Changing a nanobody against ribosome-binding factor A

The target is ribosome-binding factor A from Spirochaetota, a bacterial protein that helps the small ribosomal subunit mature. The site spans a helical face, a neighbouring strand and nearby loops.

Target sequence, possibly one domain of the protein: MAENIRLRRVESSIQNEIGMMILRQMIKDPRVTETMTVTRVEVSKDIAYAKVYISSLAGEHSLEEGVQALNHAAGFIQARVARQIKTKNTPKLRFFEDHSIELGVEMTRKLEELDR

Starting nanobody sequence: EVQLVESGGGLVQAGESLRLSCAASGSIANANLVGWYRQPPGKQREGVAAILLQRIIIYAESVKGRFAISKANAKNTVYLQMNSLRPEDTAVYYCKVVYRGVDYWGQGTQVTVSS

Predicted complex (target, then binder):
């Protein structure tokens, strides 16, 4: 109960910090675009590992390539997260594609294009 | 072609509040990113707050709990409510919108916070 509230707070902090790193272009890889968005973070109960889900609406670079770049930079990202998150240990990060938001927005646009 | 015009800047004392507005000439309802950036004197422009994918809000750690970003789609306007202002918040504030892969920037509005 208290542990679940703590885990959600860590997840929210990781989401915010990684999102801001992307927004500020701190990850120096052209495959990582400013509009790539952390949609969800899942932290293990022992805070040893975190799954970070990434979505994007724009297709300038494939979401797959951006996620590969983030995984390549995972150590750098973890080190920066550690400076901002006041926990004993900072989880190891693994990045995954999240297509759920992209599909919902695409369907809405198609319906709007059919509207007179 | 989206044009952005910021307003609401000015000179205030530490601890006071300001509300910045960014009026867009077109719809922002489907923007990938609407956000506020600032350029402190002698420093590089830095992200402050953003609304991503129309619903995910992020803040720089230095402003979290003090600043609030919002948007009013019906008015095509982005806001930044800035509370408990500090001298370190002194900067030119820029609004940014990313729409269909194109970046749009405002001209900036000066915020100066004195001791």
């Amino acid at each position: 109960m208290a542990e679940n509230i703590r885990l959600r707070r860590v997840e929210s902090s990781i989401q915010n910090e990684i999102g801001m790193m992307i927004l500020r272009q701190m990850i120096k890889d052209p495959r990582v675009t400013e509009t790539m968005t952390v949609t969800r973070v899942e932290v293990s109960k022992d805070i040893a590992y975190a799954k970070v889900y990434i979505s994007s609406l724009a297709g300038e670079h494939s979401l797959e390539e951006g996620v590969q770049a983030l995984n390549h930079a995972a150590g750098f990202i973890q080190a920066r997260v550690a400076r901002q998150i006041k926990t004993k240990n900072t989880p190891k990060l693994r990045f995954f594609e999240d297509h759920s938001i992209e599909l919902g927005v695409e369907m809405t646009r198609k319906l709007e294009e059919l509207d007179r | 072609e989206v044009q952005l015009v910021e307003s609401g800047g000015g000179l205030v004392q530490a601890g006071e509040s300001l509300r910045l507005s960014c009026a867009a000439s077109g719809s922002i309802a489907n923007a990938n990113l609407v956000g506020w950036y600032r350029q402190p004197p002698g420093k590089q422009r830095e992200g402050v707050a953003a609304i991503l994918l129309q619903r995910i809000i992020i803040y720089a750690e230095s402003v979290k709990g003090r600043f609030a970003i919002s948007k009013a789609n019906a008015k095509n306007t982005v806001y930044l409510q800035m509370n408990s202002l500090r001298p370190e918040d002194t900067a030119v504030y820029y609004c940014k919108v990313v729409y269909r892969g194109v970046d749009y920037w405002g001209q900036g509005t000066q915020v100066t916070v004195s001791s």

Residues are numbered sequentially along each chain, with no antibody numbering scheme. All structures and binding effects here are computed, not measured, and may be mistaken.

At the start, the nanobody's CDR2 loop lies across the target's helix at N16, G19, M20 and L23 and its strand at T37 and T39, also reaching L57 and I101. CDR1 and CDR3 meet the target loop carrying E34 and T35, while the framework touches target M20, L23, R24 and E34. Each mutant is made from the running best and compared with it.

L53G, in CDR2, gives a far poorer predicted binder. The leucine rests against target T37, L57 and I101, whereas the glycine mutant cannot be placed on the target with confidence. Glycine has no side chain to cover this largely hydrophobic patch and also loosens the backbone, and either effect could contribute.

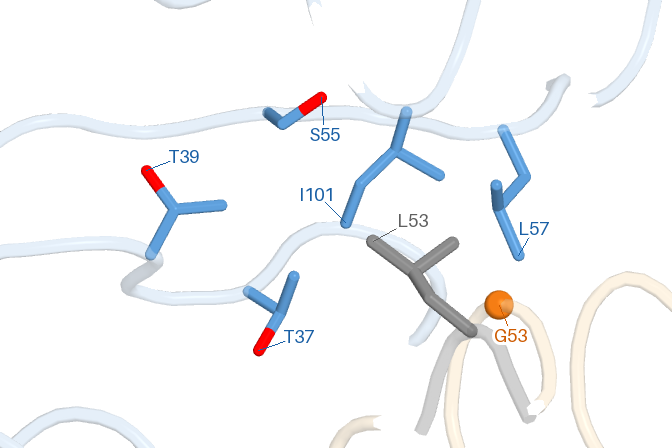
L53G beside target T37, L57 and I101, with the old side chain gray, the new one orange and target residues blue, as in all the close-ups. Dashes in these pictures mark polar contacts in a single prediction; only those that persist from model to model count as bonds in the text.

With A50R, also in CDR2, predicted binding is greatly reduced. The alanine's methyl group touches target L23, and with arginine no reliable complex emerges. A long, charged side chain probably has too little room against this hydrophobic part of the helix.

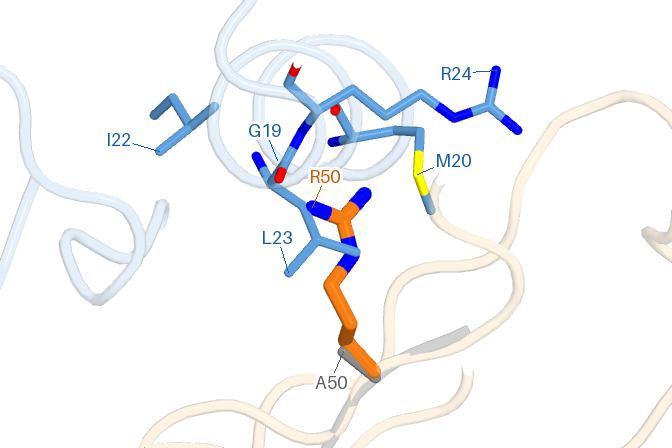
A50R laid onto the earlier design's pose, near target M20, L23 and R24.

The CDR1 change L33F comes out far behind in the prediction. The leucine fits against target L23 and E34, but the mutant's placement is uncertain. Phenylalanine is hydrophobic too, so the likely difficulty is the size and rigid shape of its ring.

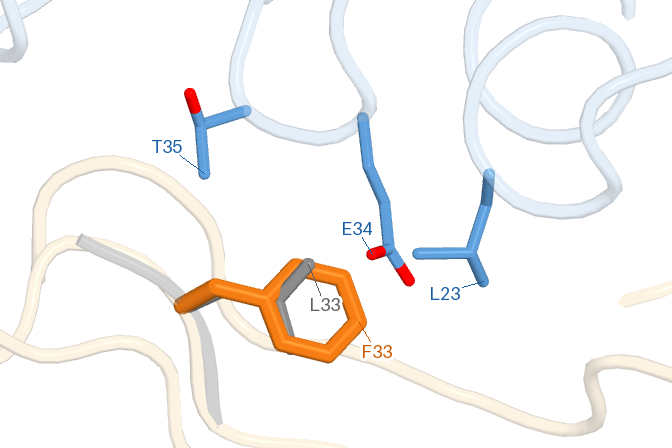
L33F laid onto the earlier design's pose, near target L23, E34 and T35.

Y59I, in CDR2, yields a better predicted binder and becomes the running best. Both residues make a backbone hydrogen bond to target N16, and the only contact that differs is the loss of binder L33's touch on target L23. The contacts do not explain the gain.

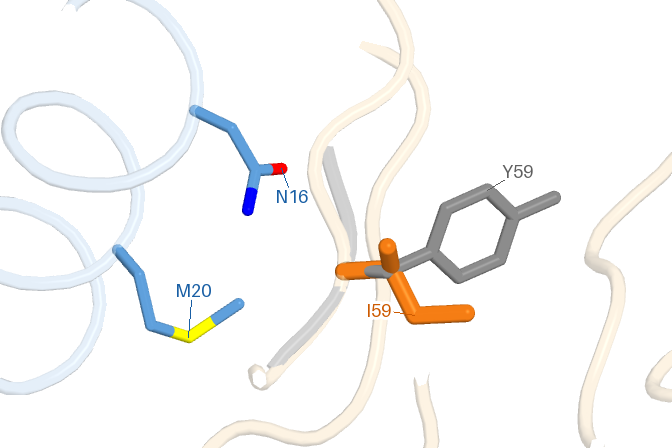
Y59I near target N16 and M20.

Predicted binding is improved by I56W, another CDR2 change. The isoleucine lies on target T37 and T39. Tryptophan keeps those contacts, extends to target I101 and forms a hydrogen bond to the backbone of T39. Its broad ring and NH donor seem well suited to a strand that offers both a surface to cover and an available backbone partner. The running best now carries Y59I/I56W.

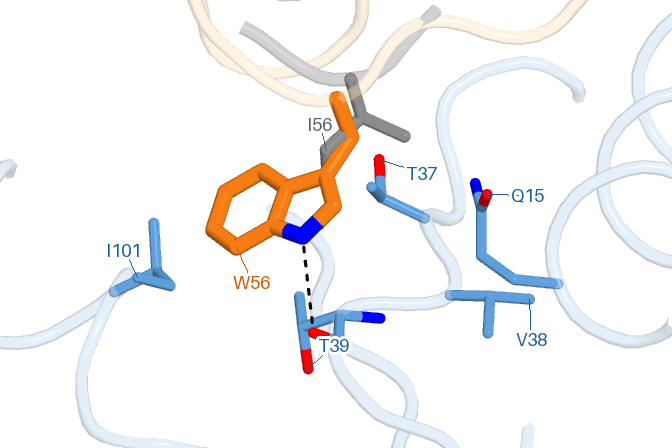
I56W among target T37, V38, T39 and I101.

V102K, in CDR3, leaves predicted binding essentially unchanged. Neither valine nor lysine makes lasting contact with the target, so the added charge has no evident partner. Binder L53 picks up a contact with target S55 without apparent benefit, and V102 stays.

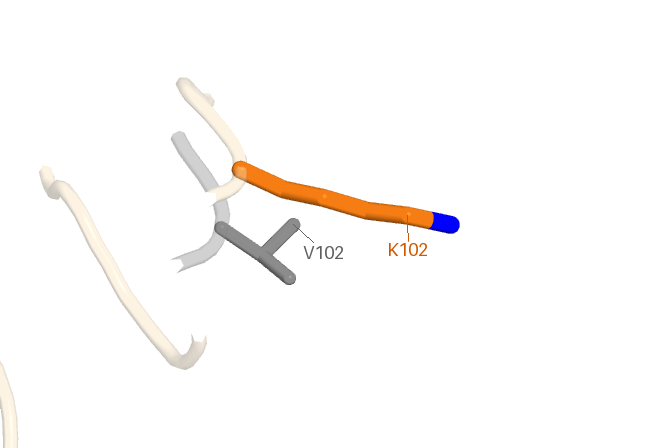
V102K, with no target residue close enough to be drawn.

The CDR2 mutant L52Y is a much poorer predicted binder. The leucine sits on target T37. Tyrosine also touches T37, adds T35 and forms a hydrogen bond to the backbone of target E34, but its neighbours suffer: binder L33 loses target T35, and binder L53 and W56 both lose target T37. The larger ring appears to win its own contacts by displacing the surrounding side chains, so a new hydrogen bond needs to be judged along with the rest of the interface.

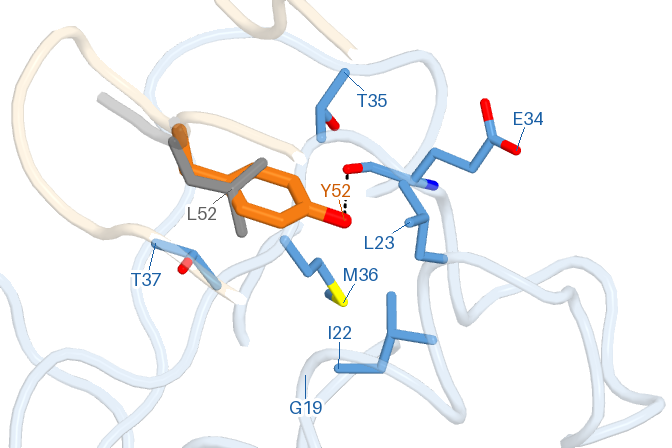
L52Y beside target E34, T35, M36 and T37.

L53P falls far behind the running best in the prediction. The leucine here contacts target T37 and L57, and the proline mutant has no dependable bound arrangement. Proline constrains the backbone where glycine frees it, yet both fare badly, which suggests that the missing reach of leucine matters.

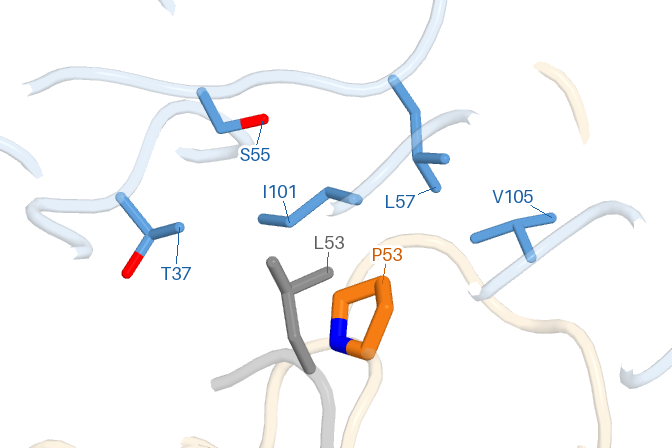
L53P near target T37, S55, L57 and I101.

With R100K, in CDR3, predicted binding stays about the same. The change preserves the positive charge, and neither side chain holds steadily to the target. Binder L33 regains its contact with target L23, to no clear effect, and R100 is retained.

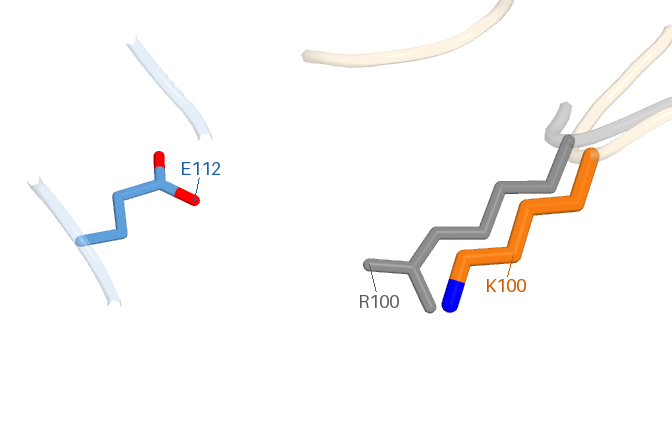
R100K with target E112.

N30S comes out level in the prediction. This CDR1 position has no persistent target contact as either asparagine or serine. Exchanging small polar residues outside the contact surface plausibly alters little, and the running best keeps N30.

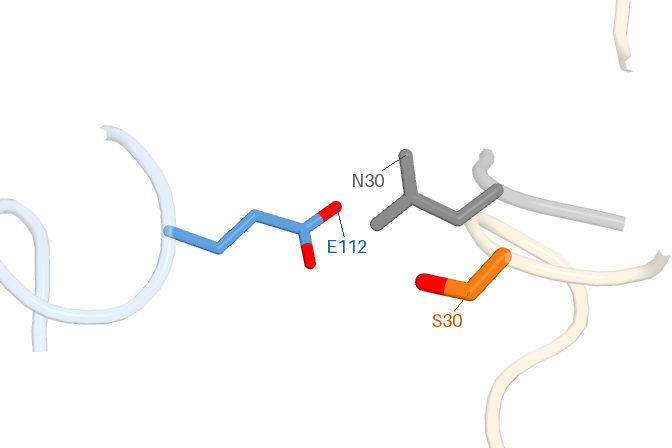
N30S with target E112.

A50V sharply reduces predicted binding. The alanine's contact with target L23 gives way to a complex that cannot be modelled confidently. Valine is uncharged and only modestly larger, so charge cannot be a shared explanation for this result and A50R. The simplest reading is that the space holds little more than a methyl group.

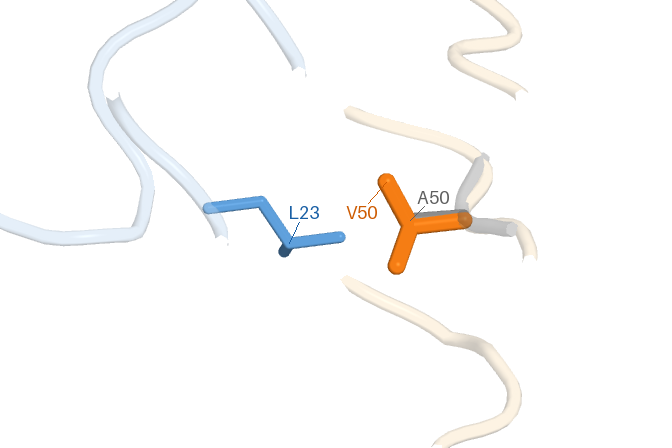
A50V laid onto the earlier design's pose, beside target L23.

L52S makes a far poorer predicted binder. Serine is too short and polar to reproduce the way leucine covers target T37, and the mutant finds no convincing position on the target. Taken with L52Y, this suggests that the position needs a medium-sized hydrophobic side chain, large enough to fill the space without crowding it.

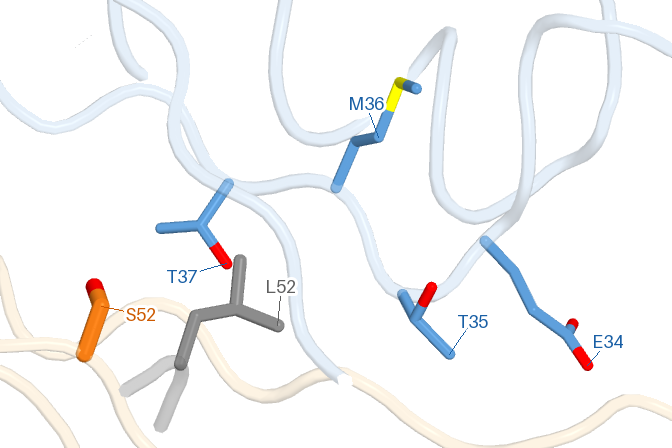
L52S near target E34, T35, M36 and T37.

I59Y, which restores the original tyrosine, leaves predicted binding about where it is. The backbone hydrogen bond to target N16 persists, while binder L53 gains a contact with target S55 and binder I58 gains one with N16. Since the reversal costs nothing evident now that W56 is present, the earlier advantage of isoleucine may depend on context or reflect variation in the prediction. I59 remains in the running best.

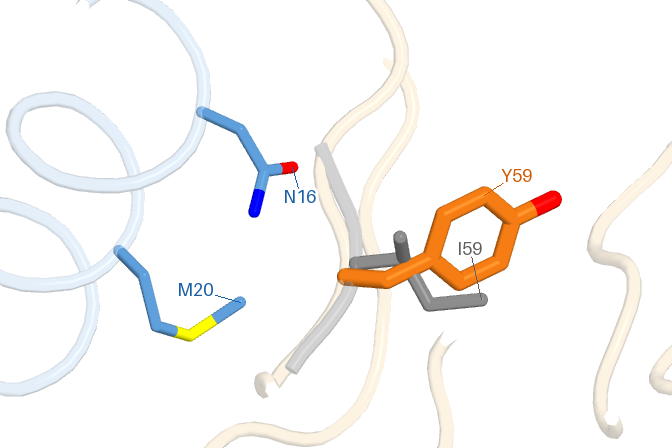
I59Y near target N16 and M20.

Predicted binding is likewise little changed by I59Q. Glutamine keeps the backbone hydrogen bond to target N16, although binder A60 loses touch with target M20. Aromatic, branched and polar residues thus perform similarly here, as one would expect of a contact made through the main chain. I59 again stays.

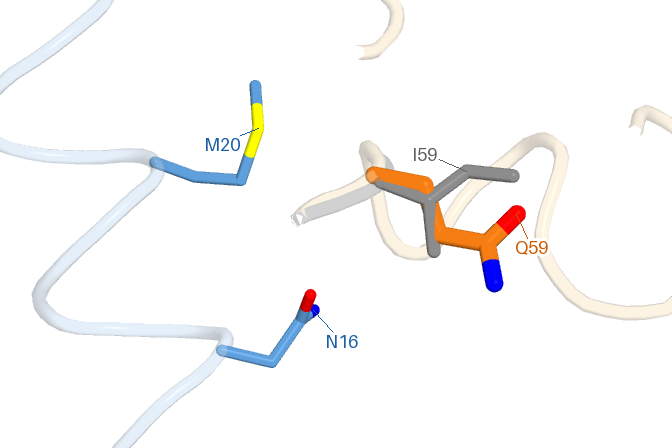
I59Q near target N16 and M20.

L53V comes out behind in the prediction. Valine touches target I101 in place of leucine's T37 and L57. Binder W56 also loses its hydrogen bond to the backbone of target T39, though binder L33 recovers target L23. The setback is smaller than with glycine or proline, consistent with valine supplying some hydrophobic bulk but too little length.

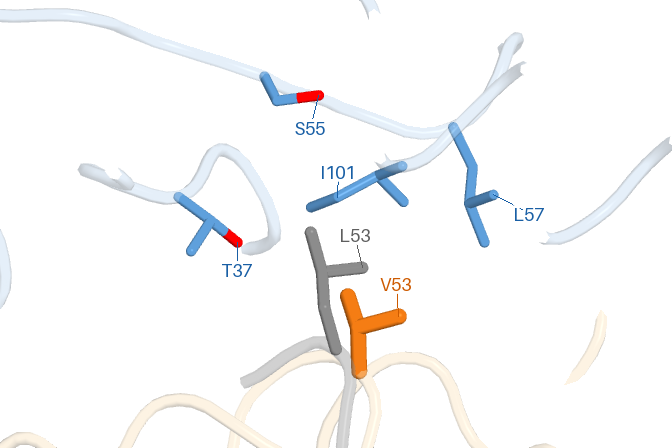
L53V among target T37, S55, L57 and I101.

The CDR2 change I58L gives a comparable predicted binder. Isoleucine lies along target G19, M20 and L23, and leucine keeps G19 and L23. Both this position and binder A60 lose target M20 without a clear penalty. This stretch of helix seems to accept either branching pattern in a hydrophobic residue of this size, and I58 is kept.

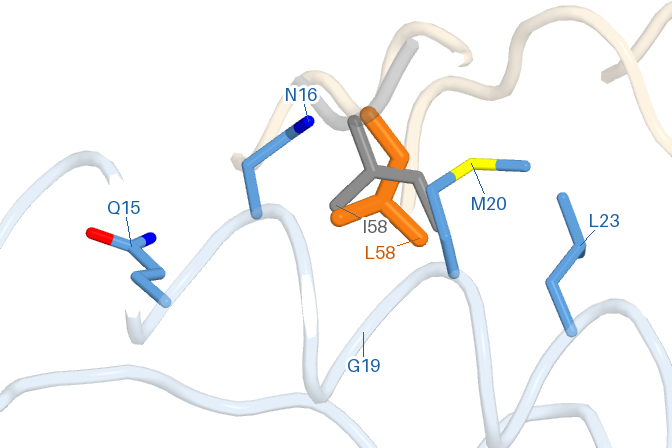
I58L along target N16, G19, M20 and L23.

For K96L, in CDR3, predicted binding is heavily reduced. The lysine forms a salt bridge with target E34, which leucine cannot do, and the mutant's binding position is unresolved. The likely cost is leaving the glutamate without its positive partner, close to the equally negative binder D103.

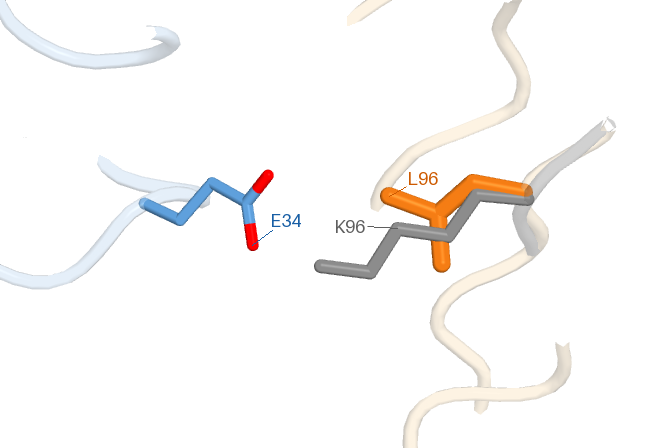
K96L laid onto the earlier design's pose, beside target E34.

D103R, also in CDR3, comes out ahead in the prediction and becomes the running best. The aspartate puts a negative charge near target E34, whereas arginine lies against that glutamate and forms a salt bridge with it. Binder K96 keeps its own salt bridge and now packs against E34 as well, while binder Y37 gives up its hydrogen bond to it. Relief of repulsion and the new attraction probably both help, but this mutant cannot separate them.

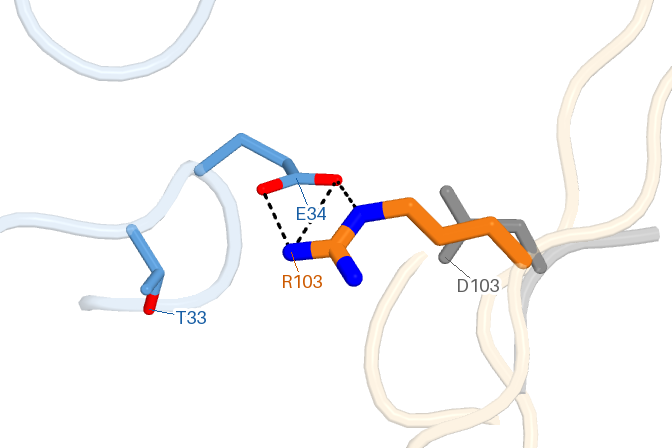
D103R near target T33 and E34.

The best design overall carries I56W/Y59I/D103R. It is a far better predicted binder than the starting nanobody, and its interface is modelled with confidence.

Final sequence: EVQLVESGGGLVQAGESLRLSCAASGSIANANLVGWYRQPPGKQREGVAAILLQRWIIIAESVKGRFAISKANAKNTVYLQMNSLRPEDTAVYYCKVVYRGVRYWGQGTQVTVSS

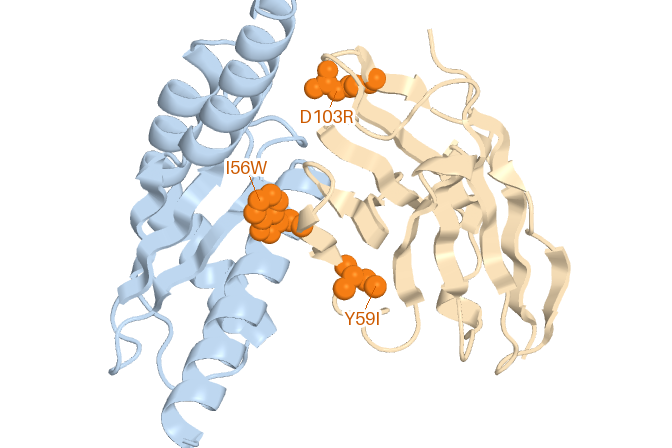
The whole final complex, with the target pale blue, the binder pale orange and side chains that differ from the start as orange spheres.

Against this target, the predictions favor positive charge around E34, supplied by binder K96 and R103. Over target T37, T39 and I101 they favor a large aromatic hydrogen-bond donor, binder W56. Beside it, leucines at binder positions 52 and 53 cover target T35, T37 and L57. Along the target helix, the preferred fit is a small alanine at binder position 50 against L23, with isoleucine or leucine at 58. Binder L33 is better left as leucine than enlarged to phenylalanine.

Binder position 59 reaches target N16 through its backbone and tolerates varied side chains, while the changes tried at binder positions 30, 100 and 102 matter little. The framework's grip on target R24, through the E46 salt bridge and G47 backbone hydrogen bond, is present in both the starting and final designs but is untested.

The predictions argue against adding bulk at binder positions 33, 50 and 52, shortening the leucines at 52 and 53, removing the charge at 96 or placing an acidic side chain beside target E34.